Design review of a minibinder against an Oceanospirillales anti-sigma factor antagonist

Target, the anti-sigma factor antagonist: MALELYLEEYHELAVITLEGALLASNADYLQNAVTLLLEDGYSRIVIDCEDLISMNSDGLAVLSDLVRELSSRESEGRLVLCNVSTRIRGLIHLSGLDQFLETVSGKNHAIDRVMH

Starting minibinder, 65 residues: MPLSKAERKEVAKKAIAIFEARGGNPDDAAMLQLPKKKVAHVHLRAPDPDAPGGKKESDIDIPLN

The site centres on the target's N-terminal strand, Leu3 to Glu9, which pairs backbone to backbone with the binder's first strand and the loop before it. The binder's first helix faces target Tyr6 and the acidic Glu4, Glu19 and Asp51, while its second strand meets target Ser25, Asp28 and Tyr29.

All structures and outcomes here are computational predictions, not measurements. Each mutant is made from the best design so far, the incumbent, and compared with it. Replacements are always in the binder.

1. K9F replaces a helix lysine that forms salt bridges with target Glu4 and Glu19. The change is computed to be unfavorable. The phenylalanine finds no steady partner, the binder shifts, and its Lys5 loses a salt bridge to target Asp51. Removing a positive charge opposite an acidic patch is the likely cost, and the starting design stays.

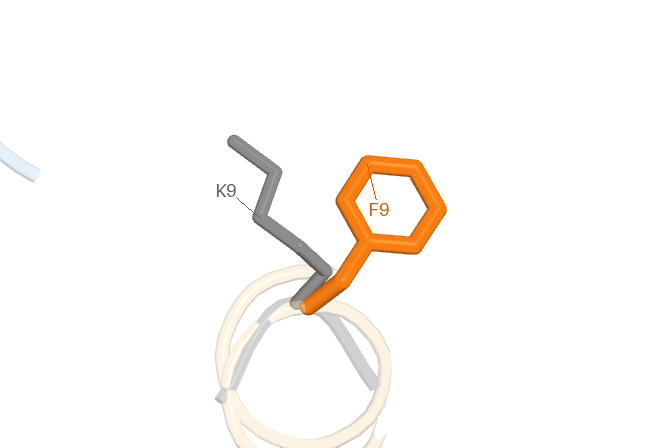
K9F, with the old side chain gray and the new one orange; target residues, blue in other close-ups, are too distant to be drawn. Only one of the repeated predictions is pictured each time, with dashes for its possible hydrogen bonds; the text goes by what most predictions agree on, which may be fewer bonds.

2. A29H alters a loop alanine that rests against target Met1 and makes backbone hydrogen bonds with target Leu3 and Leu5. The computed effect is unfavorable. In a shifted pose, the histidine only grazes target Ala2, Leu3 and Glu4, without those bonds. Its rigid ring may fit poorly where the backbones must come together.

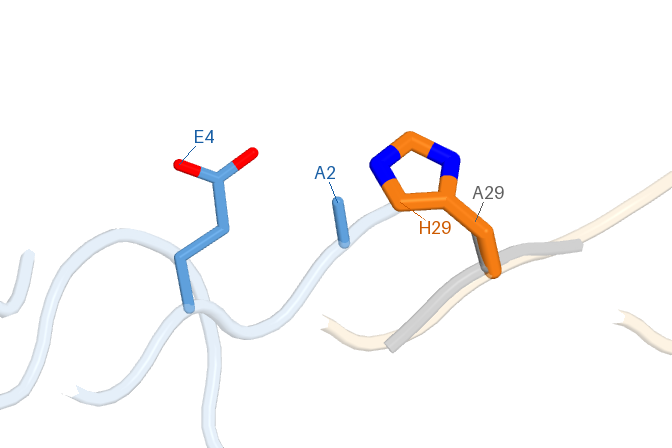
A29H with target Ala2 and Glu4.

3. P2N, R8L and D28M come together. Binder Pro2 touches target Tyr10 and binder Arg8 lies against target Tyr6, while binder Asp28 hydrogen-bonds to the target's Asn26 and Leu3 backbone and touches its Tyr29. The mutant is computed to be strongly unfavorable and cannot be placed reliably on the target. Losing the aspartate's hydrogen bonds may contribute, but the three effects cannot be separated.

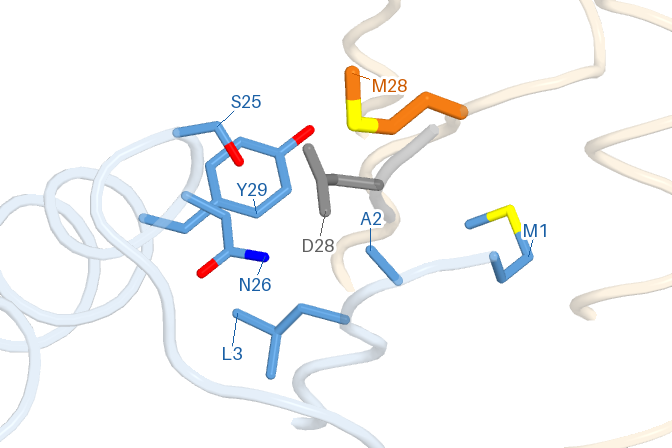
D28M, overlaid on the incumbent's pose, with target residues including Leu3, Asn26 and Tyr29.

4. A29S adds a hydroxyl to the loop alanine that touches target Met1 and pairs with the target strand. This is computed to be favorable, and the mutant becomes the incumbent. The serine keeps the backbone bonds to target Leu3 and Leu5 but no longer leans on Met1, and binder His43 loses its backbone bond to target Tyr29. The contacts do not explain the gain.

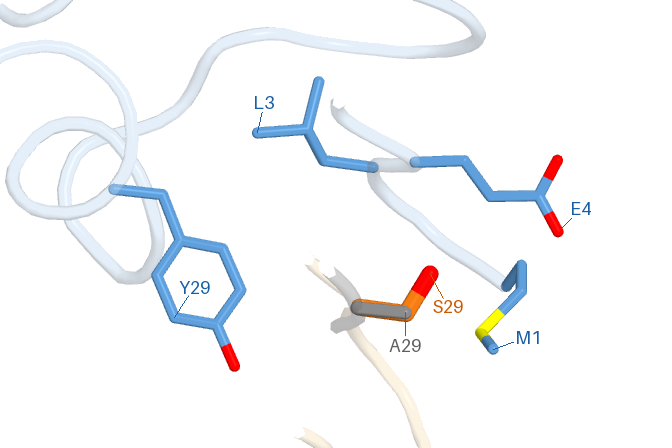
A29S with target Met1, Leu3, Glu4 and Tyr29.

5. P2A, S29M and A30V change the proline on target Tyr10, the serine bonded to target Leu3 and Leu5, and a strand alanine against target Leu5 and Tyr29. The combination is computed to be unfavorable. The pose shifts: the methionine meets target Met1 and pairs with target Ala2 and Leu3, the valine touches target Tyr29, and the new alanine makes little contact. Binder Lys9 loses its salt bridges, a plausible cost that cannot be assigned to one replacement.

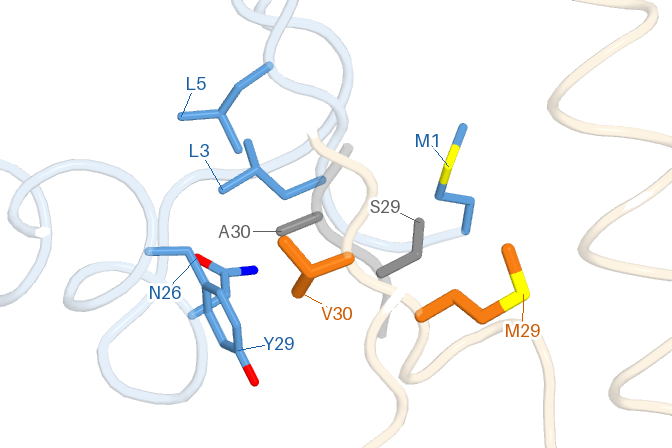
S29M and A30V with target Met1, Leu3, Leu5, Asn26 and Tyr29.

6. A12R, S29M and L34T change the same serine along with a helix alanine and a strand leucine, neither of which has steady target contact. The set is computed to be favorable and is carried forward. Binder Arg12 forms salt bridges with target Glu4 and Glu19, which binder Lys9 releases as the pose shifts. Binder Met29 pairs with the backbone of target Ala2 and Leu3, both Arg12 and Met29 touch target Met1, and binder Thr34 reaches target Leu7. Since mutant 5 also carries S29M and loses the lysine's bridges, the arginine may be compensating here, though no mutant isolates it.

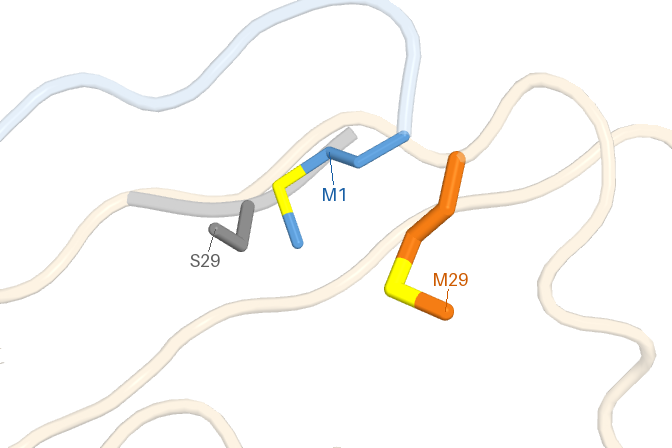
S29M with target Met1.

7. A30V, now alone, enlarges a strand alanine that touches target Tyr29 in the current pose. It is computed to be strongly favorable and joins the incumbent. The valine contacts both Asn26 and Tyr29 of the target, and the backbone of binder Leu32 gains a hydrogen bond to that tyrosine. The larger side chain probably fills space that alanine leaves open. The same replacement is part of mutant 5, so a combination's outcome need not apply to each member.

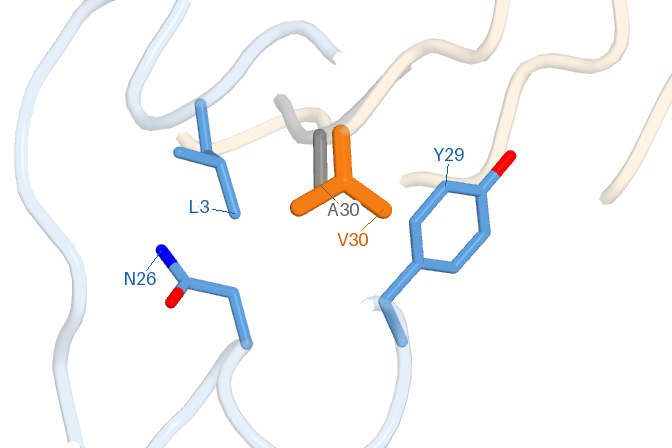
A30V with target Leu3, Asn26 and Tyr29.

8. P2L replaces the proline near the binder's N-terminus, which now rests on target Glu8. The result is computed to be strongly unfavorable, with no dependable placement of the binder. Proline restricts the backbone and may hold this end in a useful shape, but there are no reliable contacts to confirm that.

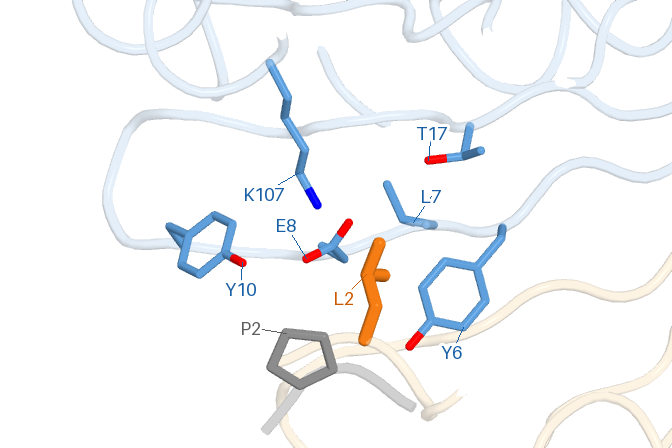
P2L, overlaid on the incumbent's pose, with target residues including Tyr6, Glu8 and Tyr10.

9. R12Y, V30M and R45Q span the site. Binder Arg12 bridges to target Glu4 and Glu19, and binder Val30 touches target Asn26 and Tyr29. Binder Arg45, on the second strand, bridges to the target's Asp28, bonds to its Ser25 backbone and lies against its Tyr29. This mutant is computed to be strongly unfavorable, and its pose is uncertain. Removing two charges that face acidic residues is a likely cause, although the methionine could also contribute.

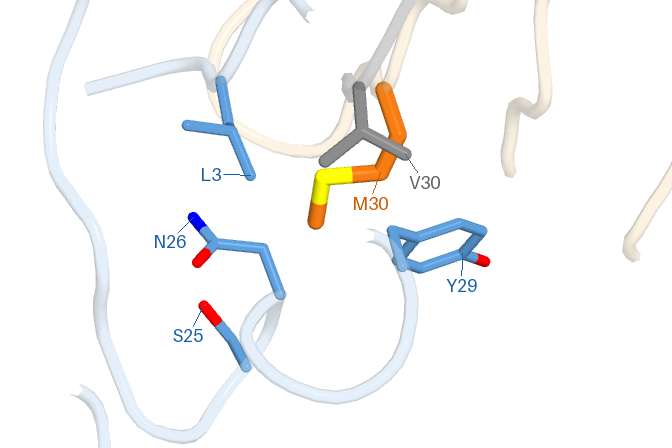
V30M with target Leu3, Ser25, Asn26 and Tyr29.

10. T34H replaces the strand threonine that touches target Leu7. The computed outcome is strongly unfavorable. The histidine keeps that contact and adds a hydrogen bond to target Glu9, but backbone bonds disappear between binder Met29 and target Leu3 and between binder Leu32 and target Tyr29. Those losses may matter, yet other backbone bonds form, so the size of the penalty is unexplained.

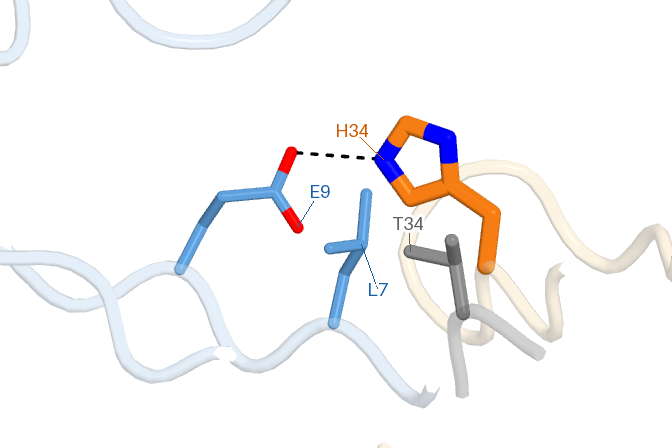
T34H with target Leu7 and Glu9.

11. K5R, R8L and D28L alter the helix and the following loop. Binder Lys5 bridges to target Glu50 and Asp51, binder Arg8 bridges to target Glu4 and Glu19 while lying on Tyr6, and binder Asp28 only brushes target Ala2. Together they are computed to be strongly unfavorable. The binder shifts and its Leu28 reaches target Leu3 and Tyr29, but both new helix residues make only glancing contact. The lost salt bridges probably outweigh the added nonpolar contact.

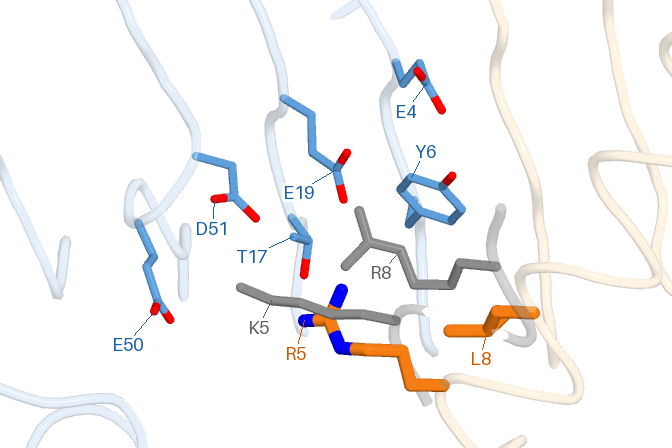
R8L and K5R with target Glu4, Tyr6, Thr17, Glu19, Glu50 and Asp51.

12. V30E puts an acid in place of the valine against target Asn26 and Tyr29. It is computed to be roughly neutral, and the incumbent keeps valine. Glutamate touches the same residues, though binder Arg45 loses its bond to target Ser25. This suggests that reaching further than alanine matters more here than being strictly nonpolar.

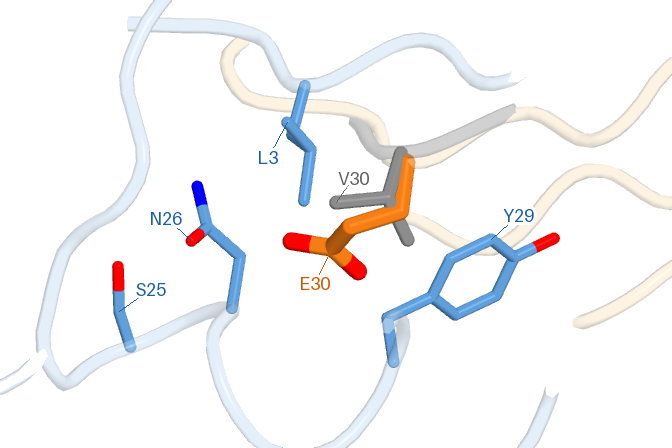
V30E with target Leu3, Ser25, Asn26 and Tyr29.

13. L32V shortens a strand leucine that sits against target Leu5 and Tyr29 and bonds to the tyrosine through its backbone. The replacement is computed to be strongly unfavorable. Valine still touches both and adds target Leu7, while binder Gln33 loses packing against target Glu4 and binder His43 loses its backbone bond to target Tyr29. Leucine's length and shape may seat the strands better, though these modest changes only partly explain the effect.

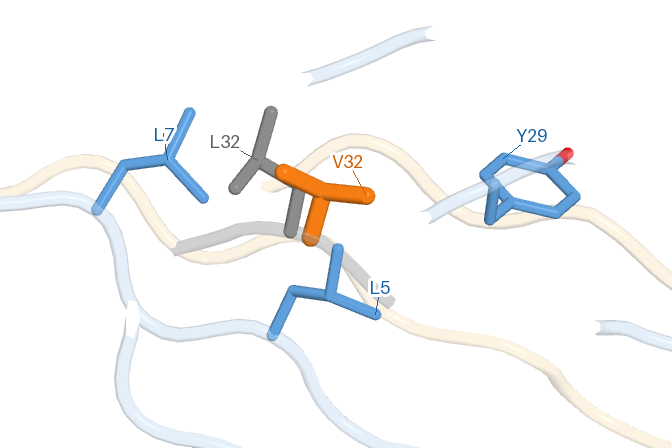
L32V with target Leu5, Leu7 and Tyr29.

14. K36D reverses the charge of a loop lysine paired with target Glu9. The reversal is computed to be strongly unfavorable. The aspartate has no steady contact, the pose shifts, and binder Arg12 loses its bridge to target Glu19. Exchanging attraction for likely repulsion at this end of the strand may unsettle the wider interface.

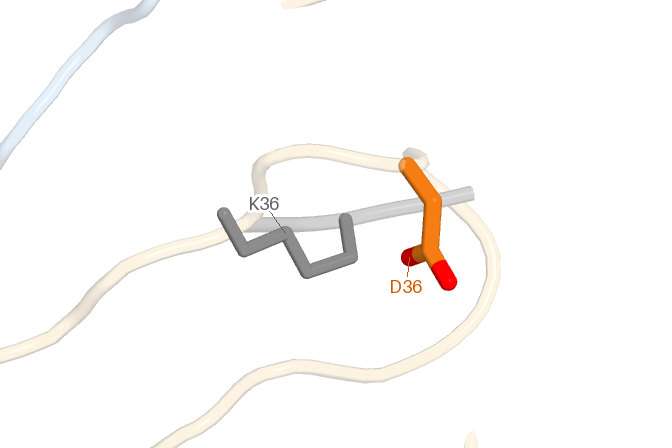
K36D, with no target residue near enough to be drawn.

15. Q33I replaces a strand glutamine that hydrogen-bonds to the target's Glu4, touches its Glu4 and Tyr6, and pairs with its Leu5 and Leu7 backbone. The computed effect is about neutral, so glutamine stays. Isoleucine preserves the packing and backbone pairing, which suggests that the side-chain hydrogen bond is dispensable.

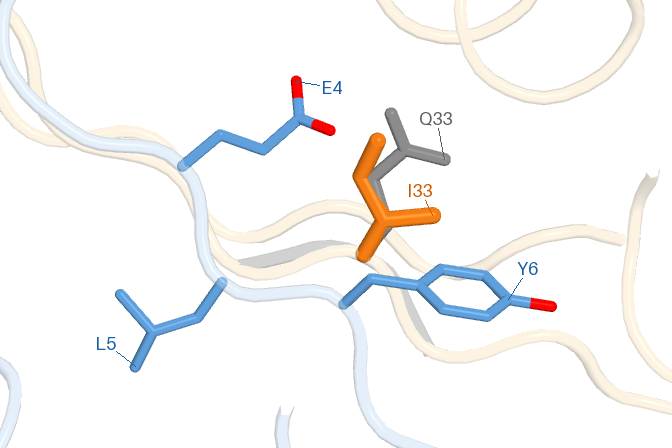
Q33I with target Glu4, Leu5 and Tyr6.

16. R8V changes only the helix arginine that bridges to target Glu4 and Glu19 and lies on target Tyr6. It is computed to be strongly unfavorable, and no trustworthy pose emerges. Valine has neither the charge nor the reach for those interactions, which probably accounts for the loss and agrees with both mutants containing R8L.

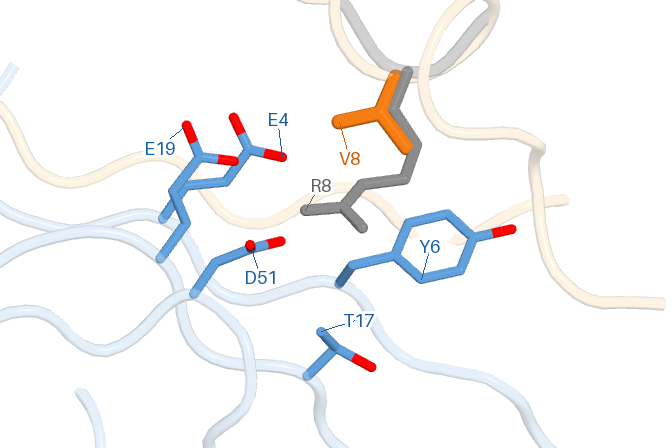
R8V, overlaid on the incumbent's pose, with target Glu4, Tyr6, Thr17, Glu19 and Asp51.

17. M31H replaces a strand methionine that pairs with the backbone of target Leu3 and Leu5 and touches target Glu4. The mutant is computed to be strongly unfavorable, leaving the binder's position unresolved. Histidine could in principle make the same backbone bonds, so its polar ring may fit less well than the flexible methionine.

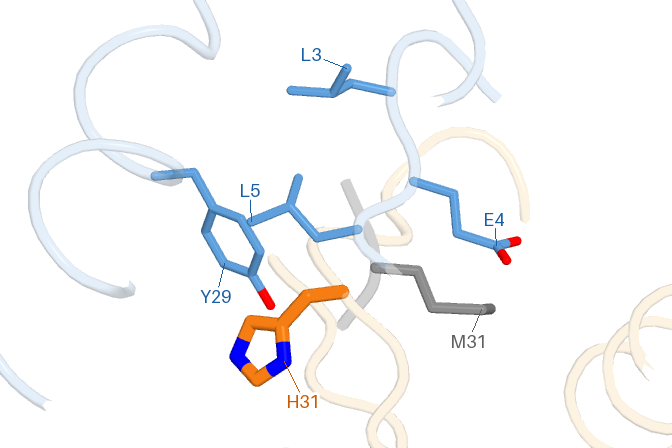
M31H, overlaid on the incumbent's pose, with target Leu3, Glu4, Leu5 and Tyr29.

18. P26M replaces a loop proline that only skims target Met1. This is computed to be strongly unfavorable, and the binder has no reliable pose. Direct contacts do not explain the result; the proline may instead shape the loop leading into the pairing strand.

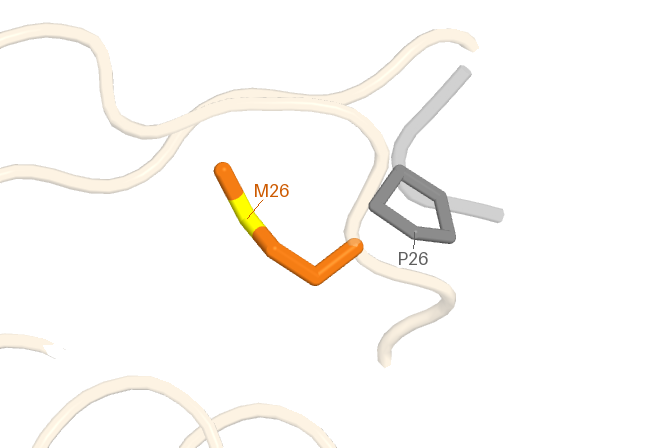
P26M, with no target residue close enough to be shown.

The best design overall is mutant 7, which carries A12R, A29M, A30V and L34T relative to the start. Together these are computed to be strongly favorable, and the interface is predicted with confidence.

Final sequence: MPLSKAERKEVRKKAIAIFEARGGNPDDMVMLQTPKKKVAHVHLRAPDPDAPGGKKESDIDIPLN

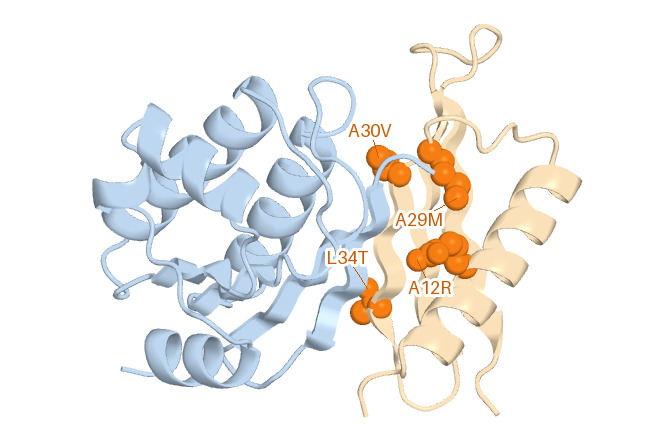
The final complex, with the target pale blue, the binder pale orange and side chains that differ from the start as orange spheres.

The predictions favor a binder that pairs with the target's N-terminal strand, here through the backbones of binder Met29, Met31 and Gln33. Methionine is preferred to histidine at 31, while 33 accepts glutamine or isoleucine. Facing target Tyr29, they favor valine or glutamate over alanine at binder position 30 and leucine over valine at 32, with binder His43 and Arg45 contacting the same tyrosine.

They also favor long, positively charged side chains opposite the target's acids: binder Arg8 and Arg12 at target Glu4 and Glu19, binder Lys5 at target Glu50 and Asp51, binder Lys36 at target Glu9, and binder Arg45 at target Asp28. Among these, single replacements support Arg8 and Lys36 most directly. The predictions argue against removing or reversing these charges, placing histidine at binder positions 29, 31 or 34, and replacing binder Pro2 or Pro26, however little of the target those prolines touch.